A tyrosine on a beta strand of dynein light chain offers a binder both an aromatic ring to lie against and backbone groups for hydrogen bonding. It belongs to a largely hydrophobic stretch of strand that, with a neighbouring helix and adjoining loops, forms the site addressed here by a nanobody. All structures and binding outcomes below come from computer prediction, and none has been measured experimentally.

Target sequence: MSEEMQQEAIELATSALEKYSVEKDMAAHIKKECDRRFGHTWHVVVGKNFGSYVTHETKHFIYFYVGQYAILMWRS

Starting nanobody: EVKLVESGGGLVQPGGSLRLSCAASGSISDYLQMGWYRQTPGKQRDLVADIFSTGLTNYGDSVKGRFTISRDNTKNTVYLQMNSLKPEDTAVYYCYGVLQYGGRYWGQGTQVTVSS

This is the structural model for those sequences.
Amino acid sequence: MSEEMQQEAIELATSALEKYSVEKDMAAHIKKECDRRFGHTWHVVVGKNFGSYVTHETKHFIYFYVGQYAILMWRS
Amino acid sequence: EVKLVESGGGLVQPGGSLRLSCAASGSISDYLQMGWYRQTPGKQRDLVADIFSTGLTNYGDSVKGRFTISRDNTKNTVYLQMNSLKPEDTAVYYCYGVLQYGGRYWGQGTQVTVSS
Repeated sequence: MSEEMQQEAIELATSALEKYSVEKDMAAHIKKECDRRFGHTWHVVVGKNFGSYVTHETKHFIYFYVGQYAILMWRS
Repeated sequence: EVKLVESGGGLVQPGGSLRLSCAASGSISDYLQMGWYRQTPGKQRDLVADIFSTGLTNYGDSVKGRFTISRDNTKNTVYLQMNSLKPEDTAVYYCYGVLQYGGRYWGQGTQVTVSS
């Protein structure tokens, strides 16, 4: 994932966590913004404790934390 | 093998300053995110500060304005400047790092004690 796209992804997630209190709403907001900015199709998980196994487009995957929340984002 | 090594902890008087360092082992690929949590006996770990490879930072509410996190991406090293220290800042400070495909890793911790 490009440095520019990483920066935008992190900022989107940070903003979503400030705006919404429910993990599903955070994920929905982030997903919709990613689709709009970067094109379809993005998938987003927001949670405190989860496992994942996904297939993604090369260089279209990011996993990071905002506070207590783990944020997983990928395009496929 | 991922290894995070903290240094710079110690005893300091109230109002004093300390600078913590966390050096990450491994190579160039690459901690997207590095930071610090702290833990007092009998309590859960609380976020102190973290920093992304892009320079974006986050701070816990109790340390905003007093602590500054910075990062040297060429060394995979993060620094925590702690100013205006208070007795309530006494804790074990744990470094953490997040690898792109590897998850979150923790250091062994360094003790910071603020007491006269």

Numbering is sequential along each chain and follows no antibody scheme. That tyrosine is the target's Tyr65. In the starting model, the binder's Gln33 hydrogen-bonds to its backbone, while Val98 and Arg104 rest against it. Binder Leu32, Phe52, Thr54 and Leu56 cover the target's helix at Gln7 and Ile10 and its strand at Ile62 and Phe64. Binder Tyr101 reaches target His56 and Phe61, and framework Tyr37 hydrogen-bonds to the backbone of target Gly67. Every change is made in the nanobody, and each mutant is built on and compared with the best design so far.

## Mutant 1: V98A

With V98A, computed binding goes down. The binder's Val98, in CDR3, sits against target Tyr63 and Tyr65, whereas the alanine mutant cannot be placed reliably on the target. Removing two methyl groups probably leaves too little side chain to reach both rings.

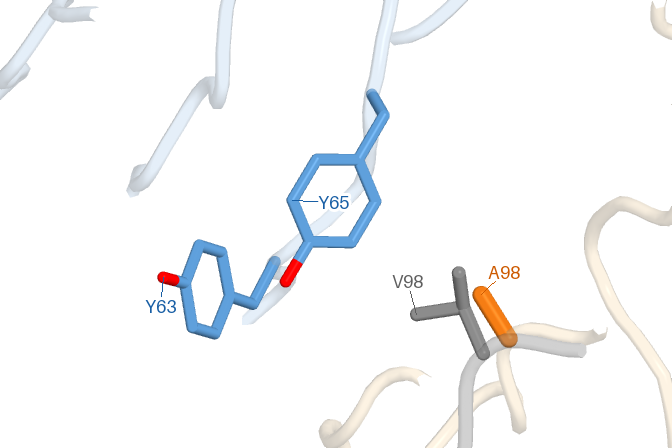
V98A beside target Tyr63 and Tyr65, with the old side chain in gray, the new one in orange and target residues in blue. Throughout, dashed lines are the polar contacts of just the one model drawn; the text goes by what most predictions agree on, which may be fewer bonds.

## Mutant 2: L32Y and L56I

The L32Y and L56I mutant is predicted to bind more weakly. Leu32 in CDR1 contacts target Ile62 and Phe64, and Leu56 in CDR2 contacts target Ile10. No dependable binding geometry emerges after the changes. A bulky ring at 32 or a differently branched chain at 56 could disturb these hydrophobic fits.

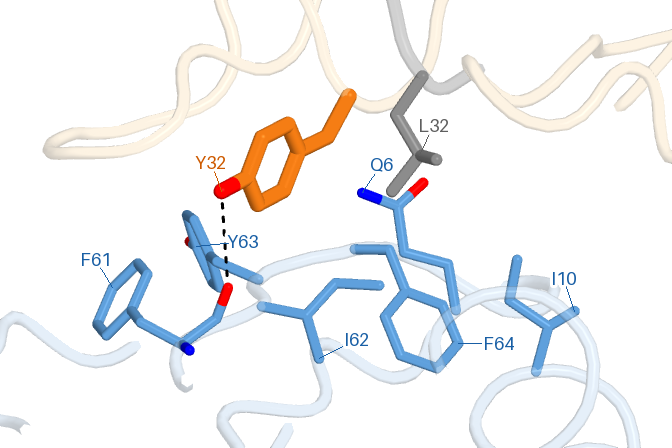
L32Y with target Gln6, Ile10 and Phe61 through Phe64.

## Mutant 3: F52D

The predicted effect of F52D is negative. The CDR2 ring of Phe52 bridges target Ile10 and Phe64, and with aspartate the complex becomes uncertain. A short, charged side chain is likely a poor partner for two nonpolar residues, since burying it strips away water without supplying a counter-charge.

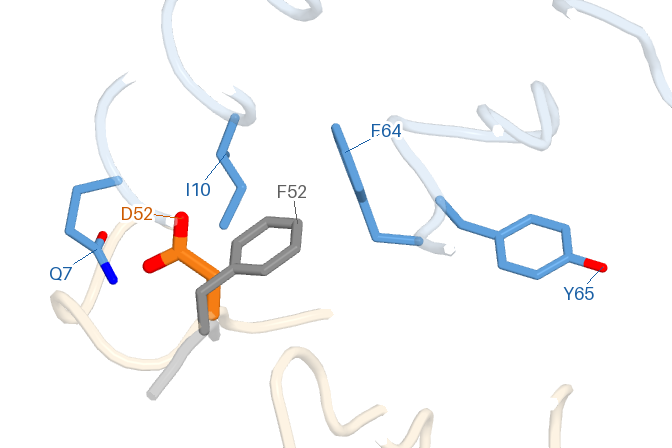
F52D with target Gln7, Ile10, Phe64 and Tyr65.

## Mutant 4: F52G and R104Q

Combining F52G with R104Q lowers computed binding. Glycine removes the ring that meets target Ile10 and Phe64, while glutamine shortens and neutralises the CDR3 side chain lying on target Tyr65. The mutant has no clear placement, and either change could be responsible.

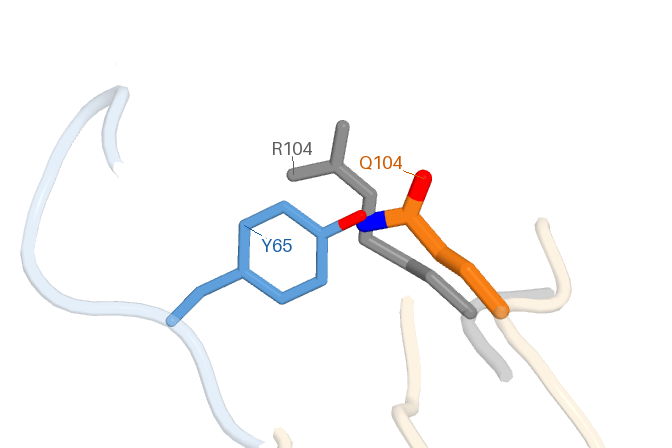
R104Q near target Tyr65, with the mutant overlaid on the earlier design's pose.

## Mutant 5: V98M and G103M

V98M together with G103M has a negative predicted effect. Val98 fits against target Tyr63 and Tyr65, and Gly103 only grazes Tyr63. The methionines may crowd those rings or reshape CDR3, but the modelled complex is too uncertain to tell. The starting design remains the best so far.

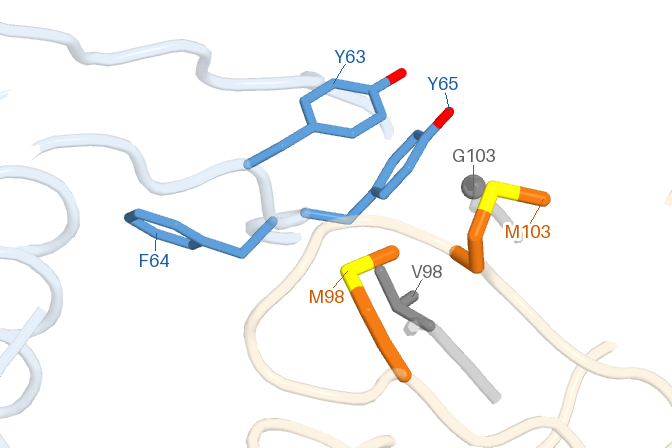
V98M and G103M with target Tyr63, Phe64 and Tyr65.

## Mutant 6: D50P and F52Y

With D50P and F52Y, computed binding goes up. Tyr52 keeps the ring contacts with target Ile10 and Phe64 and adds a hydrogen bond to the Tyr65 backbone. Binder Leu32 also gains contact with target Gln6. The new bond is a plausible cause, although Pro50, which like Asp50 makes no persistent target contact, may help by shaping CDR2. Both changes are carried forward.

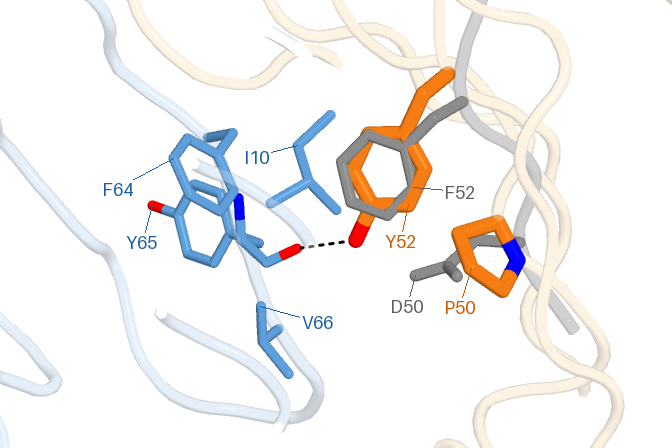
F52Y and D50P with target Ile10, Phe64, Tyr65 and Val66.

## Mutant 7: T54S and Y101R

The T54S and Y101R mutant is predicted to bind much more weakly. In the best design so far, Thr54 touches target Glu3, Gln6 and Gln7, while Tyr101 lies against target His56 and Phe61 and hydrogen-bonds to His56. The mutant finds no reliable position. Losing the threonine methyl, exchanging the ring for a flexible cation, or both may account for this.

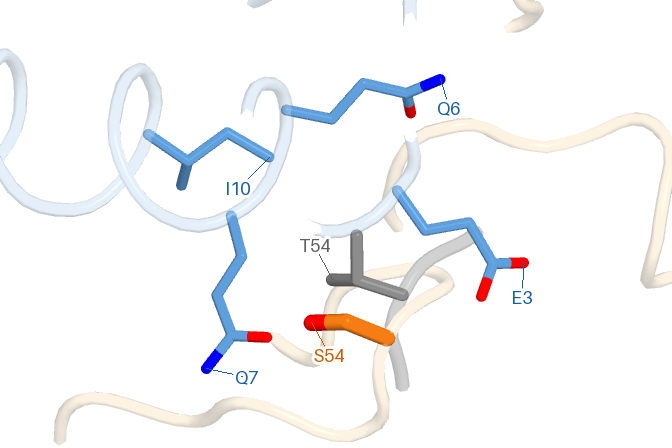
T54S with target Glu3, Gln6, Gln7 and Ile10.

## Mutant 8: Q100A

Q100A sends computed binding sharply down. Gln100 in CDR3 rests on target Phe61, and its truncation leaves the binding geometry unresolved. The effect is large for so modest a contact, suggesting that glutamine's length and amide group may also help organise the loop.

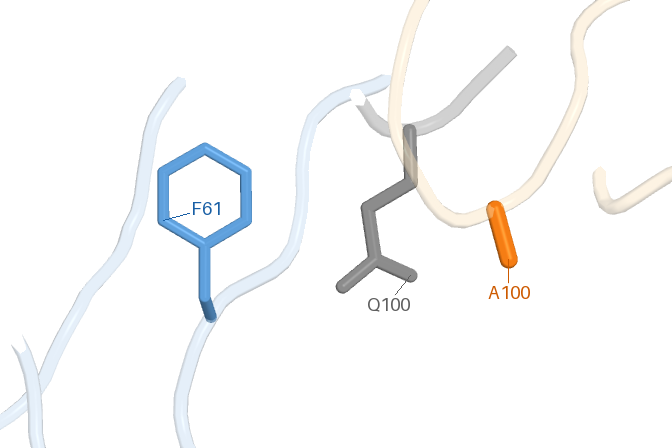
Q100A beside target Phe61.

## Mutant 9: Q100F and G103F

For Q100F with G103F, the predicted effect is strongly negative. Rings replace the glutamine on target Phe61 and the glycine at the fringe of target Tyr63. Aromatic neighbours might seem to invite them, yet no credible complex results. Crowding or lost loop flexibility is possible, with neither change singled out.

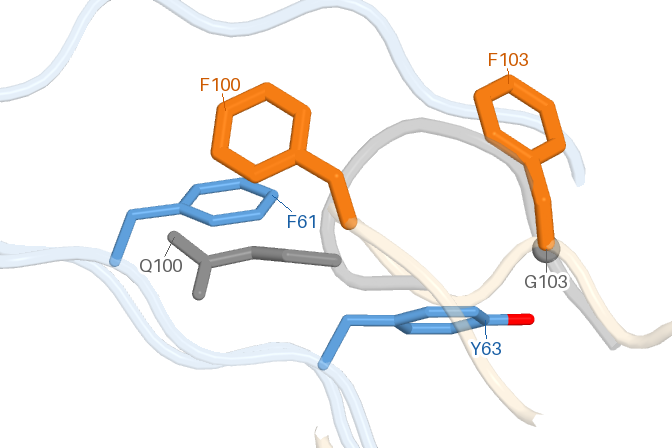
Q100F and G103F near target Phe61 and Tyr63, overlaid on the earlier design's pose.

## Mutant 10: Q100A and Y101F

Pairing Q100A with Y101F gives much weaker predicted binding. The changes remove the glutamine contacting target Phe61 and the hydroxyl available to target His56, and the mutant's placement is uncertain. Since Q100A alone already causes a large predicted drop, this says little about Y101F.

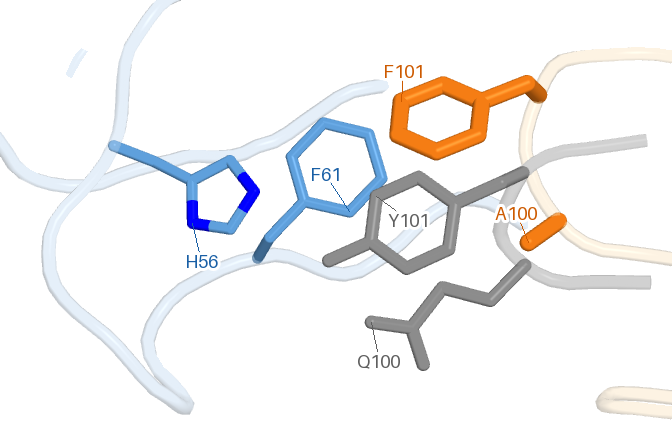
Y101F and Q100A with target His56 and Phe61.

## Mutant 11: R104M

Computed binding falls steeply with R104M. Arg104 lies against target Tyr65, whereas the methionine mutant has no well-defined pose. Methionine keeps a long chain but lacks the flat, positively charged guanidinium group, which can interact favorably with an aromatic ring.

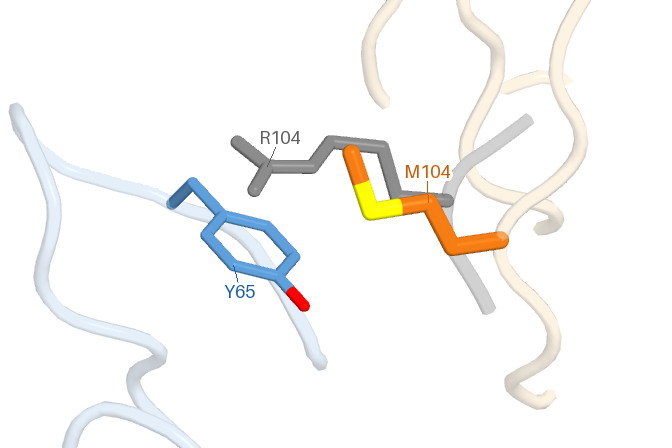
R104M beside target Tyr65.

## Mutant 12: R104Y

The R104Y mutant is predicted to bind far more weakly. Tyrosine could in principle stack on target Tyr65 in place of arginine, but no trustworthy arrangement appears. A flat group alone therefore seems insufficient, and arginine's charge or flexible reach may matter.

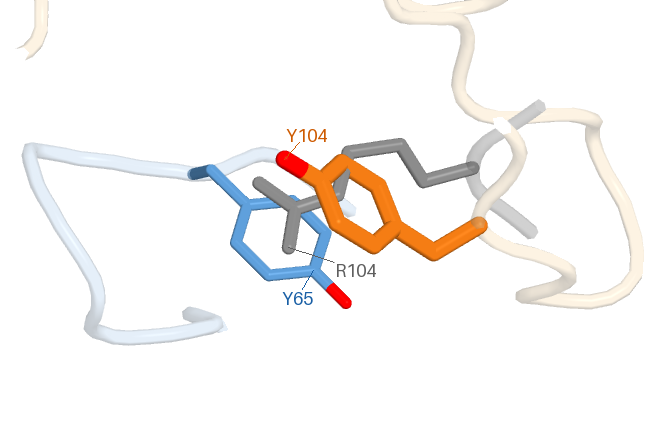
R104Y beside target Tyr65.

## Mutant 13: Y52M and Q100M

Y52M with Q100M has a large negative predicted effect, and the complex is poorly defined. Methionine at 52 lacks both the ring that meets target Ile10 and Phe64 and the hydroxyl for the Tyr65 backbone. At 100, beside target Phe61, it roughly preserves length but drops the amide. Either loss could explain the result.

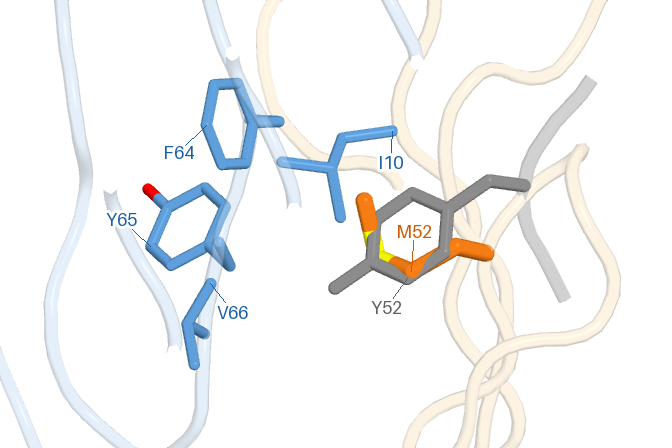
Y52M with target Ile10, Phe64, Tyr65 and Val66.

## Mutant 14: Q100G and Y101F

With Q100G and Y101F, computed binding goes far down. Glycine removes the side chain on target Phe61, and phenylalanine cannot reproduce tyrosine's hydrogen bond to target His56. No firm placement is found. The result fits a preference for Gln100, though it does not separate the changes.

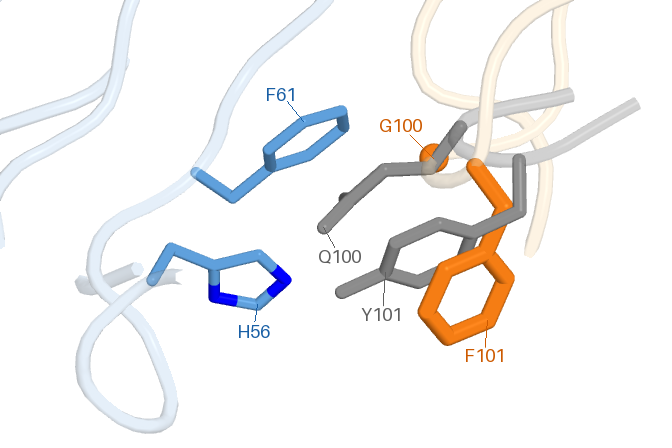
Q100G and Y101F with target His56 and Phe61.

## Mutant 15: T54P

The T54P mutant is predicted to bind more tightly. Pro54 retains threonine's contacts with target Gln6 and Gln7 and trades Glu3 for Ile10. Its compact, nonpolar ring probably suits this helix face and may stiffen CDR2, apparently outweighing the loss of a hydrogen bond from binder Ser53 to Gln6. T54P is carried forward.

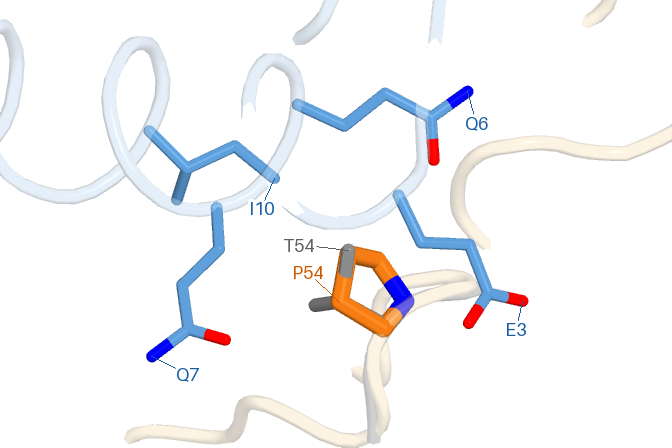
T54P with target Glu3, Gln6, Gln7 and Ile10.

## Mutant 16: L32M and G102S

The predicted effect of L32M with G102S is positive. Met32 keeps leucine's contacts with target Gln6 and Ile62 but gives up Phe64, and binder Gln100 gains contact with Ile62. Neither glycine nor serine at 102 touches the target consistently. The chains may settle together differently, but these contacts do not clearly explain the gain. Both changes join the best design so far.

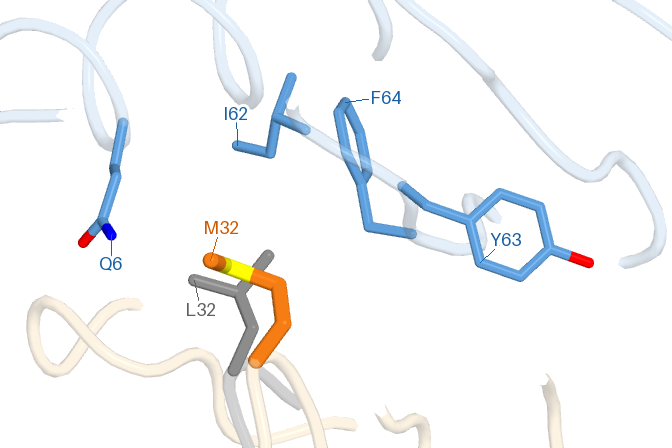
L32M with target Gln6, Ile62, Tyr63 and Phe64.

## Mutant 17: R104L

R104L makes computed binding drop markedly. Leucine still lies against target Tyr65, and binder Met32 even gains contact with target Ile10, so lost contact does not explain the outcome. As with methionine and tyrosine here, the likely deficit is arginine's particular chemistry.

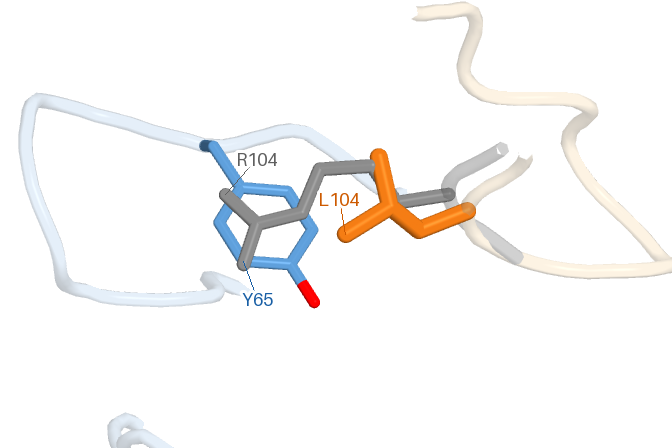
R104L beside target Tyr65.

## Mutant 18: P54L and Y101F

The P54L and Y101F mutant is predicted to bind much more weakly. Leu54 touches target Glu3 and Gln7, giving up proline's contacts with Gln6 and Ile10. Phe101 stays on target Phe61 but loses His56, hydrogen bond included. Binder Gln100 also leaves Phe61, although Ser53 regains its bond to Gln6. Both ends of the interface shift, so the cost cannot be assigned to one change.

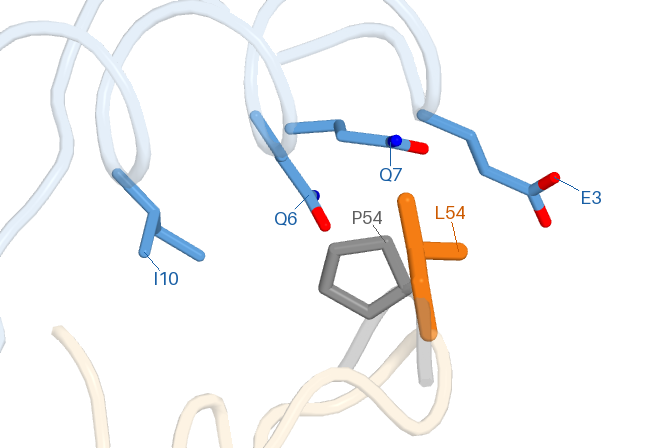
P54L with target Glu3, Gln6, Gln7 and Ile10.

## Mutant 19: Q33M and L99F

For Q33M with L99F, the predicted effect is strongly negative. Gln33 in CDR1 lies against target Tyr65 and hydrogen-bonds to its backbone, while Leu99 only brushes target Tyr63. The mutant cannot be positioned with confidence. Methionine's lack of an amide is a plausible cause, but the added bulk at 99 may contribute.

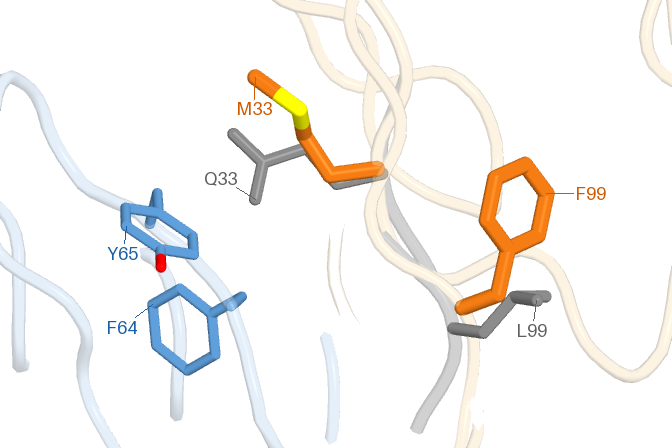
Q33M and L99F near target Phe64 and Tyr65, overlaid on the earlier design's pose.

## What the predictions favor

The best design overall is mutant 16, carrying L32M, D50P, F52Y, T54P and G102S. It is predicted to bind far more tightly than the starting nanobody, and its modelled interface is of moderate confidence.

Final nanobody: EVKLVESGGGLVQPGGSLRLSCAASGSISDYMQMGWYRQTPGKQRDLVAPIYSPGLTNYGDSVKGRFTISRDNTKNTVYLQMNSLKPEDTAVYYCYGVLQYSGRYWGQGTQVTVSS

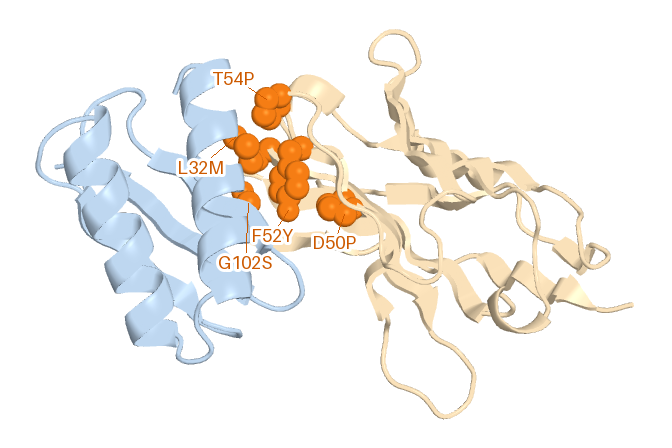
The whole final complex, with the target in pale blue, the binder in pale orange and side chains that differ from the start as orange spheres.

The predictions favor a binder that covers the target's hydrophobic surface while hydrogen-bonding to its strand backbone. Binder Tyr52 does both, spanning Ile10 and Phe64 and bonding to Tyr65. Gln33 and Gln100 add backbone bonds to Tyr65 and Tyr63 respectively, and Gln100 also contacts Phe61 and Ile62. Along the target's helix, compact Pro54 fits Gln6, Gln7 and Ile10, supported by nonpolar Leu56 and flexible Met32. In CDR3, the favored residues are a small branched valine at 98 against Tyr63 and Tyr65, tyrosine at 101 for His56 and Phe61, and arginine at 104 on Tyr65.

Single changes argue against aspartate at 52, alanine at 98 or 100, and uncharged replacements for Arg104. Paired changes caution, less directly, against removing the polar groups at 33 and 101 or adding bulk at 98, 99 and 103. Although the site is rich in aromatic residues, the predictions favor side chains matched in size and polarity over simply adding hydrophobic surface.